Researcher: The target is a DUF1573 domain-containing protein from Paenibacillaceae: MKAKRATYSTGILRKPPKTKFALVDVVNLNKGGSRTVEVQVFDWSNGSPVPLKVTPCGTRKCRVVVGPNKSVFLYADVSRVKFKYEVRITMSLDPKLIANVYGVTNAPFTPQAGDTVLQRSLVRIR

The starting minibinder has 72 residues: DDDITLEEALQQYMYQMKEMAKFYGGKGYKILEKYLKMAERAARRAKNLDELAEALQDIQEKFMRELERLQQ

A model of the two together, with the target as the first chain:
Amino acid sequence: MKAKRATYSTGILRKPPKTKFALVDVVNLNKGGSRTVEVQVFDWSNGSPVPLKVTPCGTRKCRVVVGPNKSVFLYADVSRVKFKYEVRITMSLDPKLIANVYGVTNAPFTPQAGDTVLQRSLVRIR
Amino acid sequence: DDDITLEEALQQYMYQMKEMAKFYGGKGYKILEKYLKMAERAARRAKNLDELAEALQDIQEKFMRELERLQQ
Repeated sequence: MKAKRATYSTGILRKPPKTKFALVDVVNLNKGGSRTVEVQVFDWSNGSPVPLKVTPCGTRKCRVVVGPNKSVFLYADVSRVKFKYEVRITMSLDPKLIANVYGVTNAPFTPQAGDTVLQRSLVRIR
Repeated sequence: DDDITLEEALQQYMYQMKEMAKFYGGKGYKILEKYLKMAERAARRAKNLDELAEALQDIQEKFMRELERLQQ
């Protein structure tokens, strides 16, 4: 049976001064079967959403595979986002597939107060 | 349309390792070729996407750990 997919949003995140990347960590706690996750990041600083490129795809929509009992990360450079941004995550409705969002510094990617959004705080929008 | 192919998964991980090497500076480039070759070998061995994803994520974890050591 194919799992239903949902899209989640952080809502608008005001960008702290040290945040250089919007980073999404995803863990697949299932013991078998891979899952896919799609990430979009939008710059909202100019009143309408402007999509940003997401690594590792280099595109505005980035789909990746998360292996069983493994984790993956995706990110977008938000250093040039002036004020505020949003992260959207599309993935299977699966309680063992968990995504967290962090605003992070440049390497070694230290999480910043104010733009961390754990899975339970994401809002399903579709 | 929703499926990621074995080749797409490989290219995504190789690209991400290249980006991480760049962020960690010149020392990251010293180890990059080793891990790219490991990823390519994993892709040749894997029988399906589950096996490949598992192997690539193990390789990336080792790569990131070695990058962190180079910073010390």

Where does it sit?

Modeller: Across the target's strands and neighbouring loops. Its N-terminal loop lies by target Thr36 and Arg63, helix 1 covers target Pro56, Phe73, Tyr75 and Phe109, and helix 3 meets target Ser34, Val65, Lys70 and Phe73. All structures and outcomes here are computational estimates, not measurements.

Researcher: Each step mutates the parent sequence, meaning the best binder so far, and is compared with it. Can Ile4Met be regarded as beneficial?

Modeller: No, it is predicted to be detrimental. The binder's loop residue Ile4 nestles against target Thr36, Arg63, Val64 and Val65. Methionine yields no reliable placement, so this spot may prefer isoleucine's stiffer, branched shape.

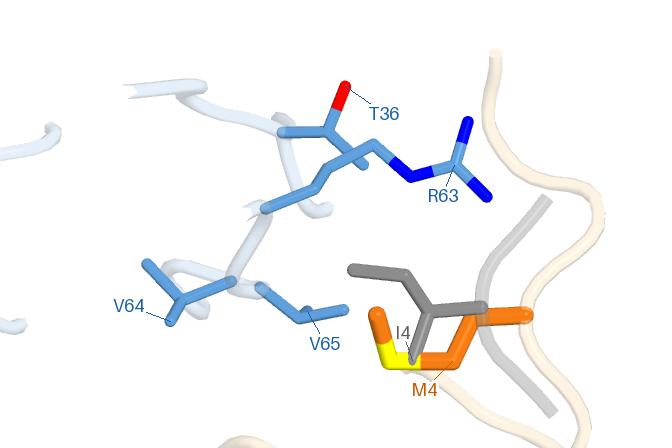
Ile4Met, with the old side chain gray, the new one orange, and target Thr36, Arg63, Val64 and Val65 blue. Here and below, any dashes link polar atoms that lie close in one sampled model; the text counts only contacts that most of the models share.

Researcher: Is Ile4Tyr/Leu49Arg/Ala53Leu worth it?

Modeller: Probably not; binding is predicted to fall sharply. All three original side chains touch target Val65. Larger replacements may crowd it, but the new arrangement is too uncertain to tell.

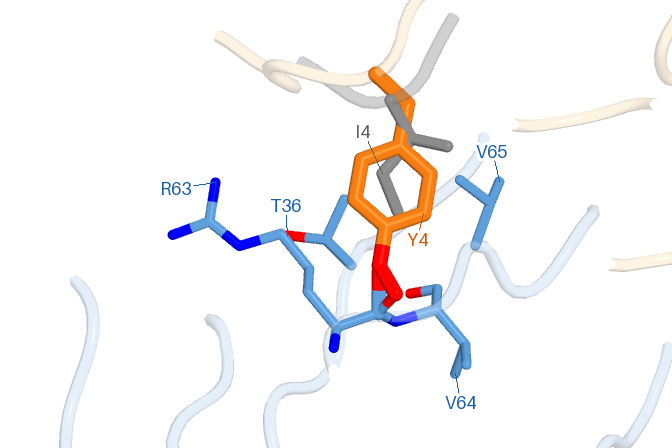
Ile4Tyr beside target Thr36, Arg63, Val64 and Val65.

Researcher: Any penalty from Asp2Phe/Leu49Met/Gln60Phe?

Modeller: None; it's a large predicted bonus, and this becomes the parent sequence. Binder Phe2 keeps the backbone hydrogen bond to target Arg63 and adds packing against target Arg5, Thr36, Glu38, Arg63 and Thr90, while binder Asp3 gains a hydrogen bond to that Thr36. In helix 3, Met49 still meets target Val65, and Phe60 gives target Phe73 an aromatic partner. More buried surface plausibly helps, though no single mutation can take the credit.

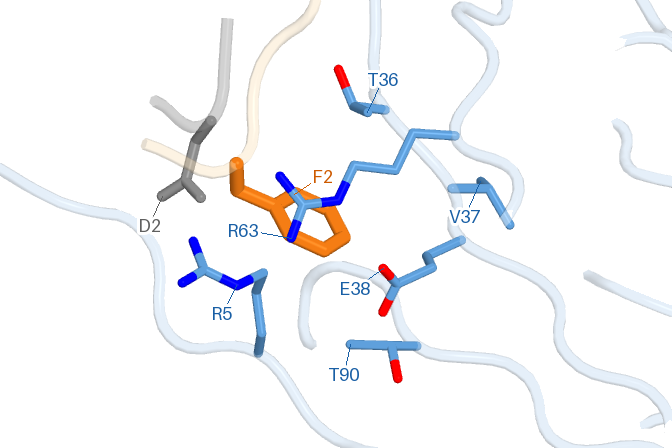
Asp2Phe among target Arg5, Thr36, Glu38, Arg63 and Thr90.

Researcher: What happens if we go with Phe60Ile?

Modeller: Predicted binding gets much weaker. Isoleucine loses hold of target Phe73, and contacts elsewhere with target Thr36, Val65 and Pro68 disappear. Hydrophobicity alone seems insufficient without the ring's reach and flat face.

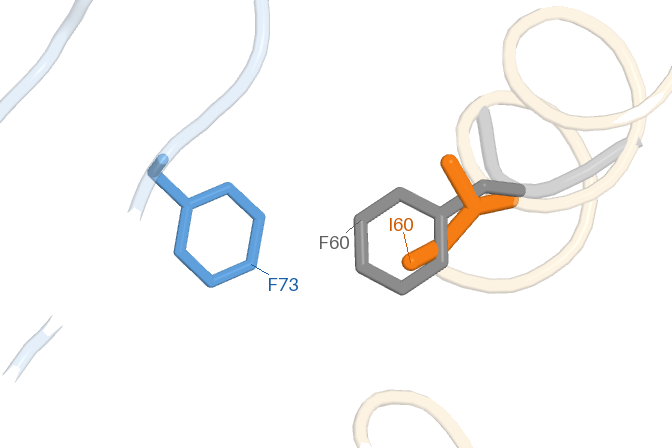
Phe60Ile beside target Phe73.

Researcher: Does Ile4Val/Met20Leu/Met64Gln make a weaker binder?

Modeller: Yes, a far weaker one is predicted, with no dependable structure for the complex. Valine shortens the side chain facing target Val65, and leucine reshapes the one spanning target Phe73, Tyr75 and Phe109. Binder Met64 has no lasting target contact, but any of the three could be responsible.

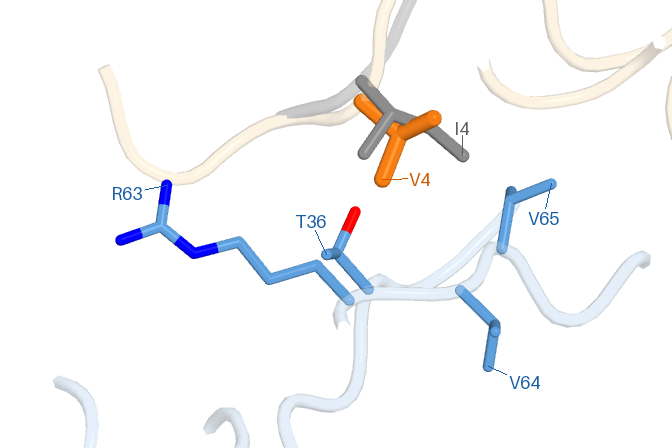
Ile4Val beside target Thr36, Arg63, Val64 and Val65.

Researcher: State how Leu6Met alters the interaction.

Modeller: The computed interaction is enhanced, so Met6 joins the parent sequence. Neither side chain at this helix 1 position steadily touches the target, so the contacts don't explain the gain.

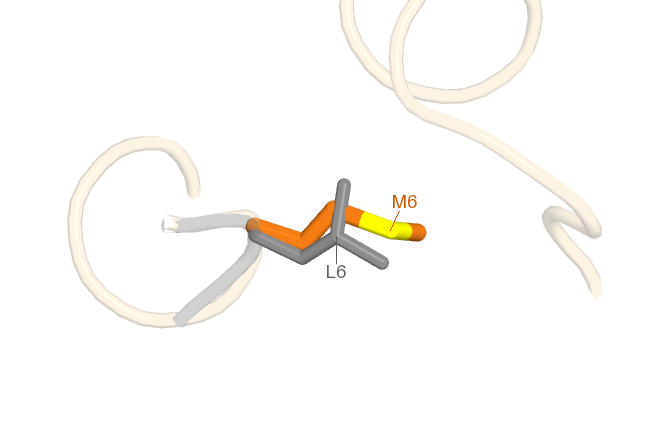
Leu6Met, with no target residue near enough to draw.

Researcher: Can Gln11Glu be considered beneficial?

Modeller: No, it is predicted to be strongly detrimental. Neither residue engages the target from helix 1, yet binder Phe2 shifts from target Arg5 and Glu38 toward target Ser34 and Val65. The added negative charge may act indirectly.

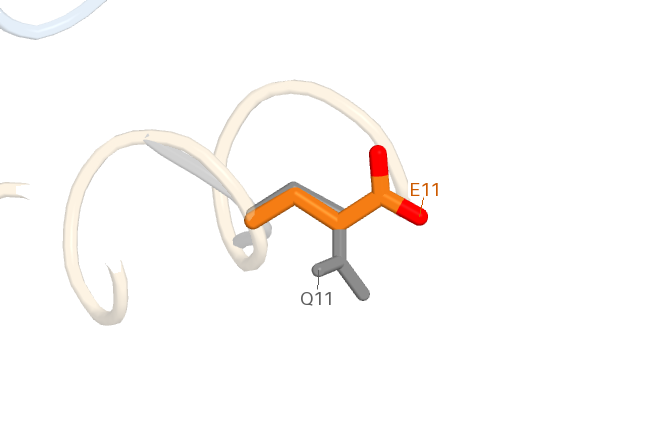
Gln11Glu, with no target residue within drawing range.

Researcher: I'm thinking about Asp1Tyr/Phe2Tyr/Asp50Thr/Glu54Leu. Worth it?

Modeller: Probably not; a steep fall in binding is predicted. Binder Tyr1 takes up target Arg5, Thr36 and Arg63, but Tyr2 comes away. In helix 3, Thr50 keeps a hydrogen bond to target Ser34 while losing those to the backbone of target Gly33 and Ser34, which may prefer a carboxylate. Binder Leu54 retains glutamate's partners.

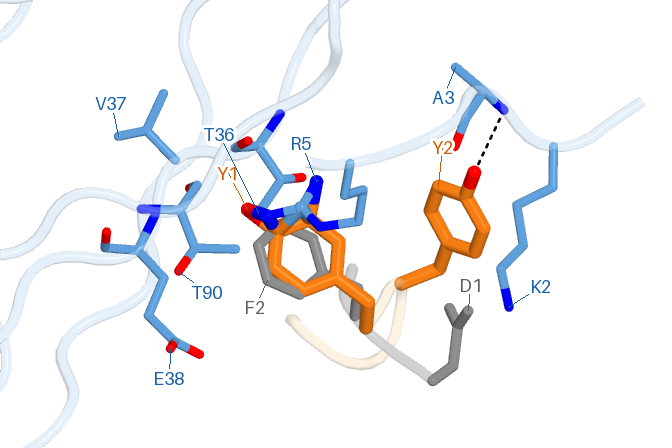
Phe2Tyr and Asp1Tyr near target Lys2, Arg5, Thr36, Glu38 and Thr90.

Researcher: Any binding penalty from Phe2Asp/Glu54Ile/Arg69Lys?

Modeller: None is predicted, and no bonus either, so the parent sequence stays. Binder Asp2 loses the ring's packing but keeps the backbone bond to target Arg63. Binder Ile54 lies against target Pro68 and Lys70, as glutamate does, and its nonpolar surface may compensate. Binder position 69 stays off the interface.

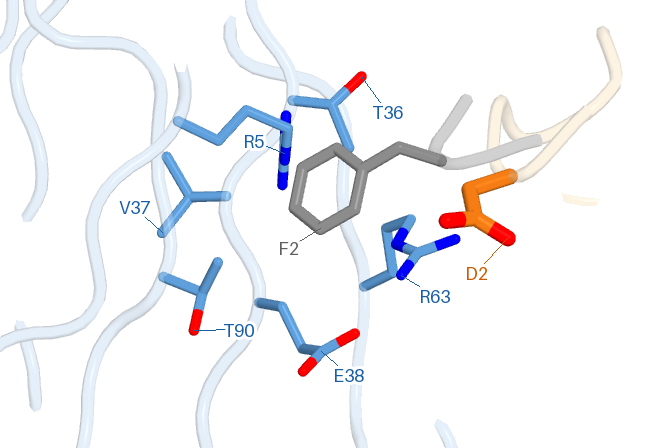
Phe2Asp among target Arg5, Thr36, Glu38, Arg63 and Thr90.

Researcher: What happens with Phe2Asp/Ala9Leu/Asp58Glu?

Modeller: Modelled binding gets much weaker, and the binder cannot be placed with confidence. Besides removing the ring, this enlarges an alanine that grazes target Val65 and lengthens the acid paired with target Lys70. Crowding or a strained salt bridge could contribute.

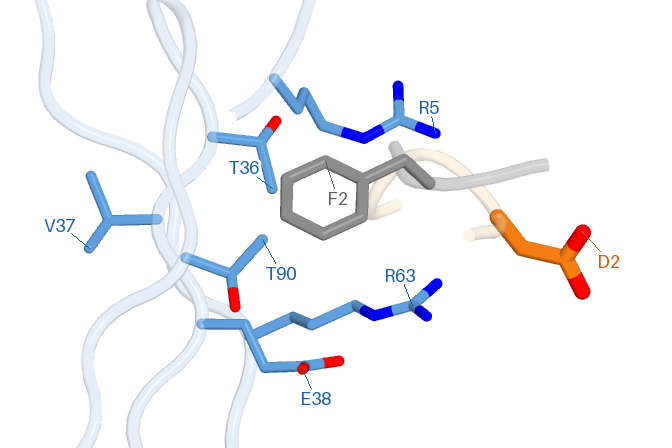
Phe2Asp, overlaid on the parent sequence's pose, near target Arg5, Thr36 and Arg63.

Researcher: I wonder whether Phe2Asn/Gln16Met/Gln57Asn makes a weaker binder.

Modeller: Yes, weaker in the prediction. Binder Asn2 only brushes target Thr36, and the shorter Asn57 loses the hydrogen bond to target Ser71's backbone. Binder Met16 trades a bond to target Phe73's backbone for added contact with target Thr55 and Tyr75. Their effects can't be separated here.

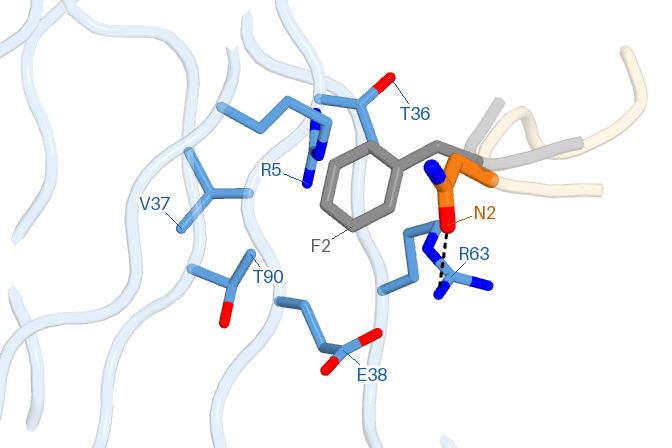
Phe2Asn among target Arg5, Thr36, Glu38, Arg63 and Thr90.

Researcher: State how Ala9His/Met20Leu/Glu54Ile/Lys62Glu alters the interaction.

Modeller: It leaves the predicted interaction about the same, and nothing carries forward. Binder His9 sits more fully against target Val65, while Leu20 keeps target Phe109 but releases Phe73 and Tyr75. Binder Ile54 retains target Pro68 and Lys70, and binder position 62 has no steady partner. Gains and losses may cancel.

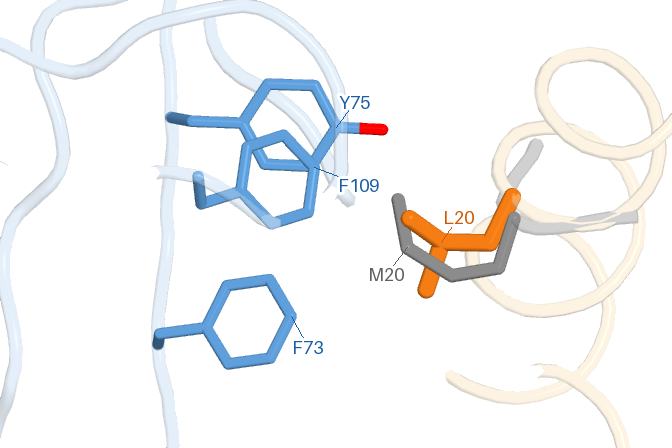
Met20Leu beside target Phe73, Tyr75 and Phe109.

Researcher: Is Phe2Asp/Gly28Ala/Met49Leu/Phe60Leu beneficial?

Modeller: No, it is expected to be very detrimental. Binder Asp2 swaps broad packing for a salt bridge to target Arg5, Leu49 still meets target Val65, and Ala28 in helix 2 is off the interface. Binder Leu60 scarcely reaches target Phe73, which echoes Phe60Ile and makes it a suspect.

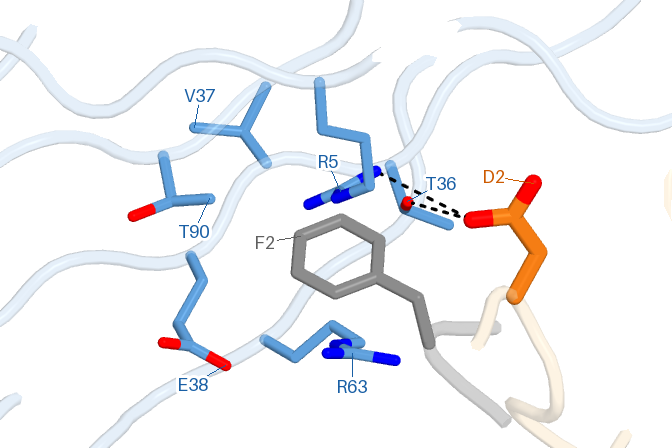
Phe2Asp near target Arg5, Thr36, Glu38 and Arg63.

Researcher: Would Asp3Leu/Tyr13Ile/Tyr24Met/Asp50Ser be worth it?

Modeller: Probably not; binding is predicted to drop greatly, with no trustworthy pose. The binder gives up aspartates that hydrogen bond to target Thr36, Gly33 and Ser34, and tyrosines lying by target Val65, Val72 and Ala107. Losing those polar anchors may matter.

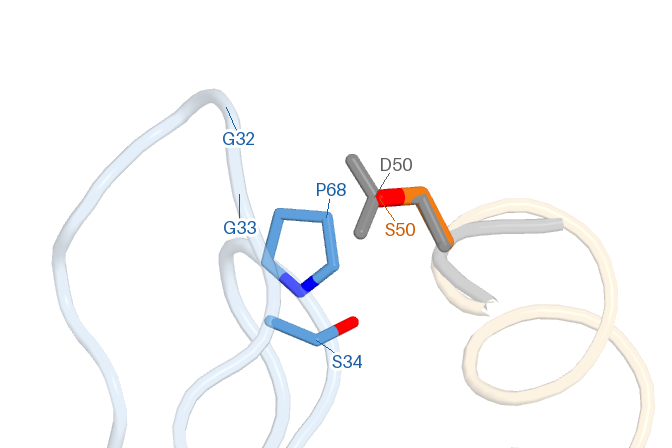
Asp50Ser, overlaid on the parent sequence's pose, near target Gly32, Gly33, Ser34 and Pro68.

Researcher: Any penalty from Ala9His alone?

Modeller: Yes, a large predicted penalty. Histidine makes fuller contact with target Val65, but the binder's N-terminal loop loses hydrogen bonds to target Arg63 and Thr36. Extra bulk on helix 1 may displace that loop in this background.

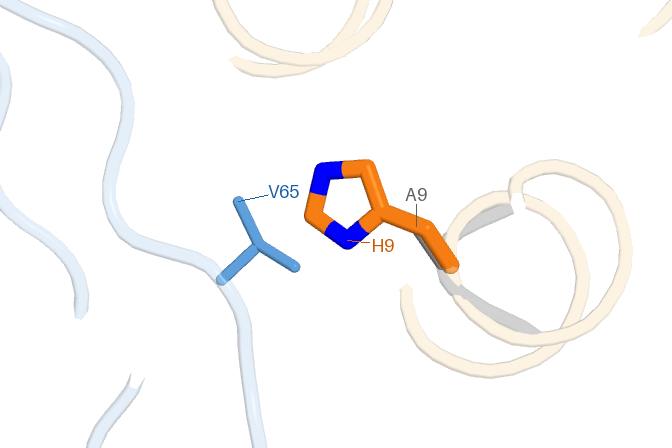
Ala9His beside target Val65.

Researcher: What happens if we go with Ala9His/Gln16Met/Glu54Val/Gln57His?

Modeller: Predicted binding improves, and all four enter the parent sequence. Binder Met16 spreads over target Thr55, Pro56, Phe73 and Tyr75, a largely nonpolar patch. Binder Val54 stays against target Pro68 and Lys70, and His57 rests on target Lys70 and Ser71 without glutamine's hydrogen bond. Binder His9 meets target Val65, now with the loop's bonds intact. Since His9 hurts alone and Met16 also appears in a losing set, the benefit seems to depend on the combination.

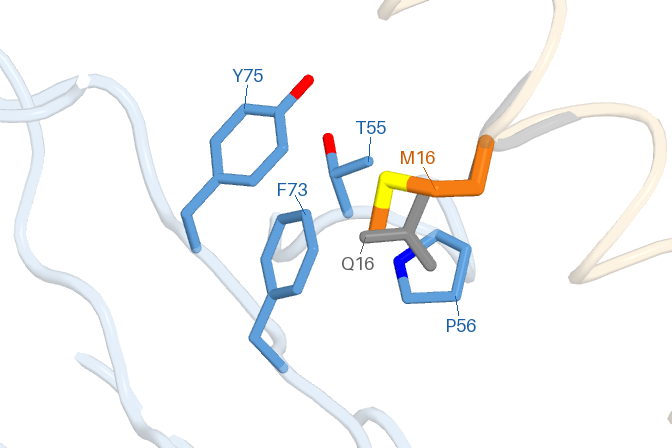
Gln16Met among target Thr55, Pro56, Phe73 and Tyr75.

Researcher: Might Gln12Phe/Asp58Glu/Phe60Met make a weaker binder?

Modeller: Yes, much weaker by prediction, and its placement is uncertain. Binder Phe12 cannot supply glutamine's hydrogen bond to target Arg63's backbone, Glu58 lengthens the partner of target Lys70, and Met60 removes the ring facing target Phe73. Any of these might cost binding.

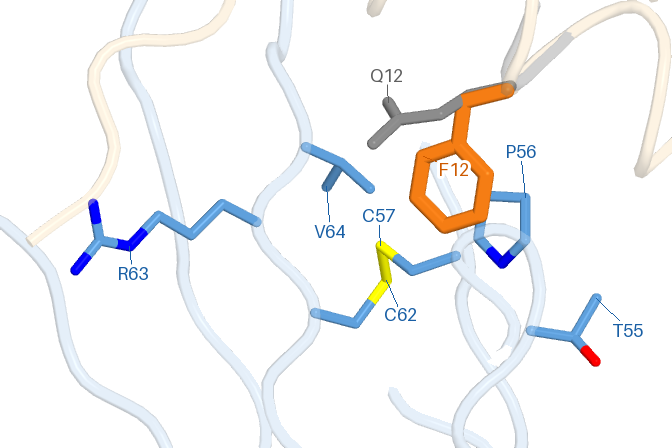
Gln12Phe, overlaid on the parent sequence's pose, near target Pro56, Cys57, Arg63 and Val64.

Researcher: State how Met16Tyr alters the interaction.

Modeller: The computed interaction is greatly diminished. Tyrosine keeps target Pro56 and Phe73 and bonds to the latter's backbone, but loses target Thr55 and Tyr75. The binder's loop also loses contacts with target Thr36 and Thr90. Flexible methionine probably fits this patch better than a rigid ring.

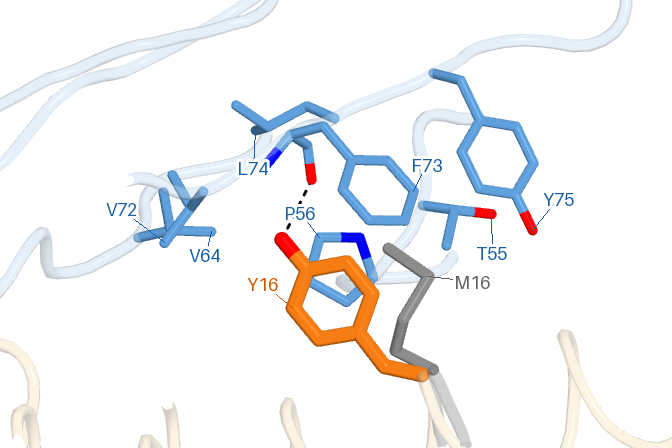
Met16Tyr among target Thr55, Pro56, Phe73 and Tyr75.

Researcher: Can Phe2Asp/Met16Gln/Met49Leu be regarded as beneficial?

Modeller: No, these reversions are predicted to be highly detrimental. Binder Asp2 retains only its backbone bond to target Arg63, while Leu49 still touches target Val65. Binder Gln16 regains the bond to target Phe73 but, like tyrosine, misses target Thr55 and Tyr75. Lost packing is a likely cause.

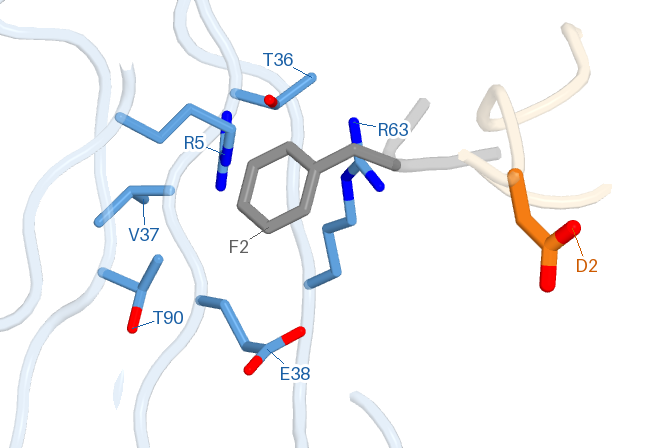
Phe2Asp beside target Arg5, Thr36, Glu38, Arg63 and Thr90.

Researcher: Which design is best overall?

Modeller: The one carrying Asp2Phe/Leu6Met/Ala9His/Gln16Met/Leu49Met/Glu54Val/Gln57His/Gln60Phe. It has a confidently modelled interface and is predicted to bind far better than the start: DFDITMEEHLQQYMYMMKEMAKFYGGKGYKILEKYLKMAERAARRAKNMDELAVALHDIFEKFMRELERLQQ

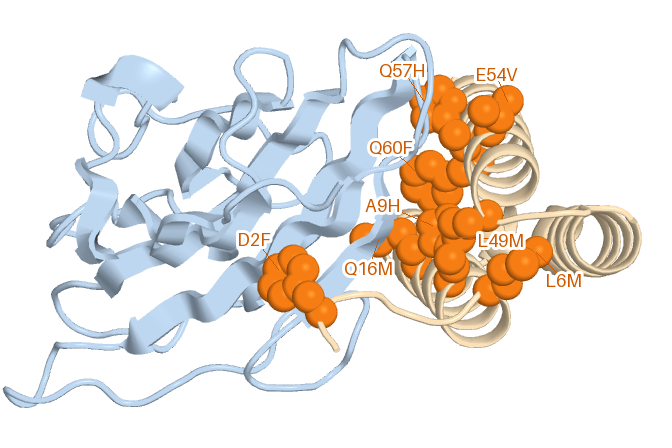
The final complex, with the target pale blue, the binder pale orange and side chains that differ from the start as orange spheres.

Researcher: What does this target want from a binder?

Modeller: The predictions favor well-fitted cover around target Phe73 and Tyr75, with phenylalanine at binder position 60 and, in the final background, methionine at 16. In the binder's loop they favor Ile4 beside target Val65 and Phe2 beside target Arg5 and Arg63, although one combination loses that ring without cost. Binder Met20 adds to the cover but is likewise replaceable in one combination. A branched nonpolar residue at binder position 54 may suit target Pro68 and Lys70, though it is never tested alone.

The favored designs also keep the binder's polar anchors: Gln12 to target Arg63, Asp50 to target Gly33 and Ser34, and Asp58 to target Lys70. On the binder, the predictions argue against aliphatic replacements for Phe60, methionine at 4, glutamate at 11, tyrosine at 16, and histidine at 9 without accompanying mutations.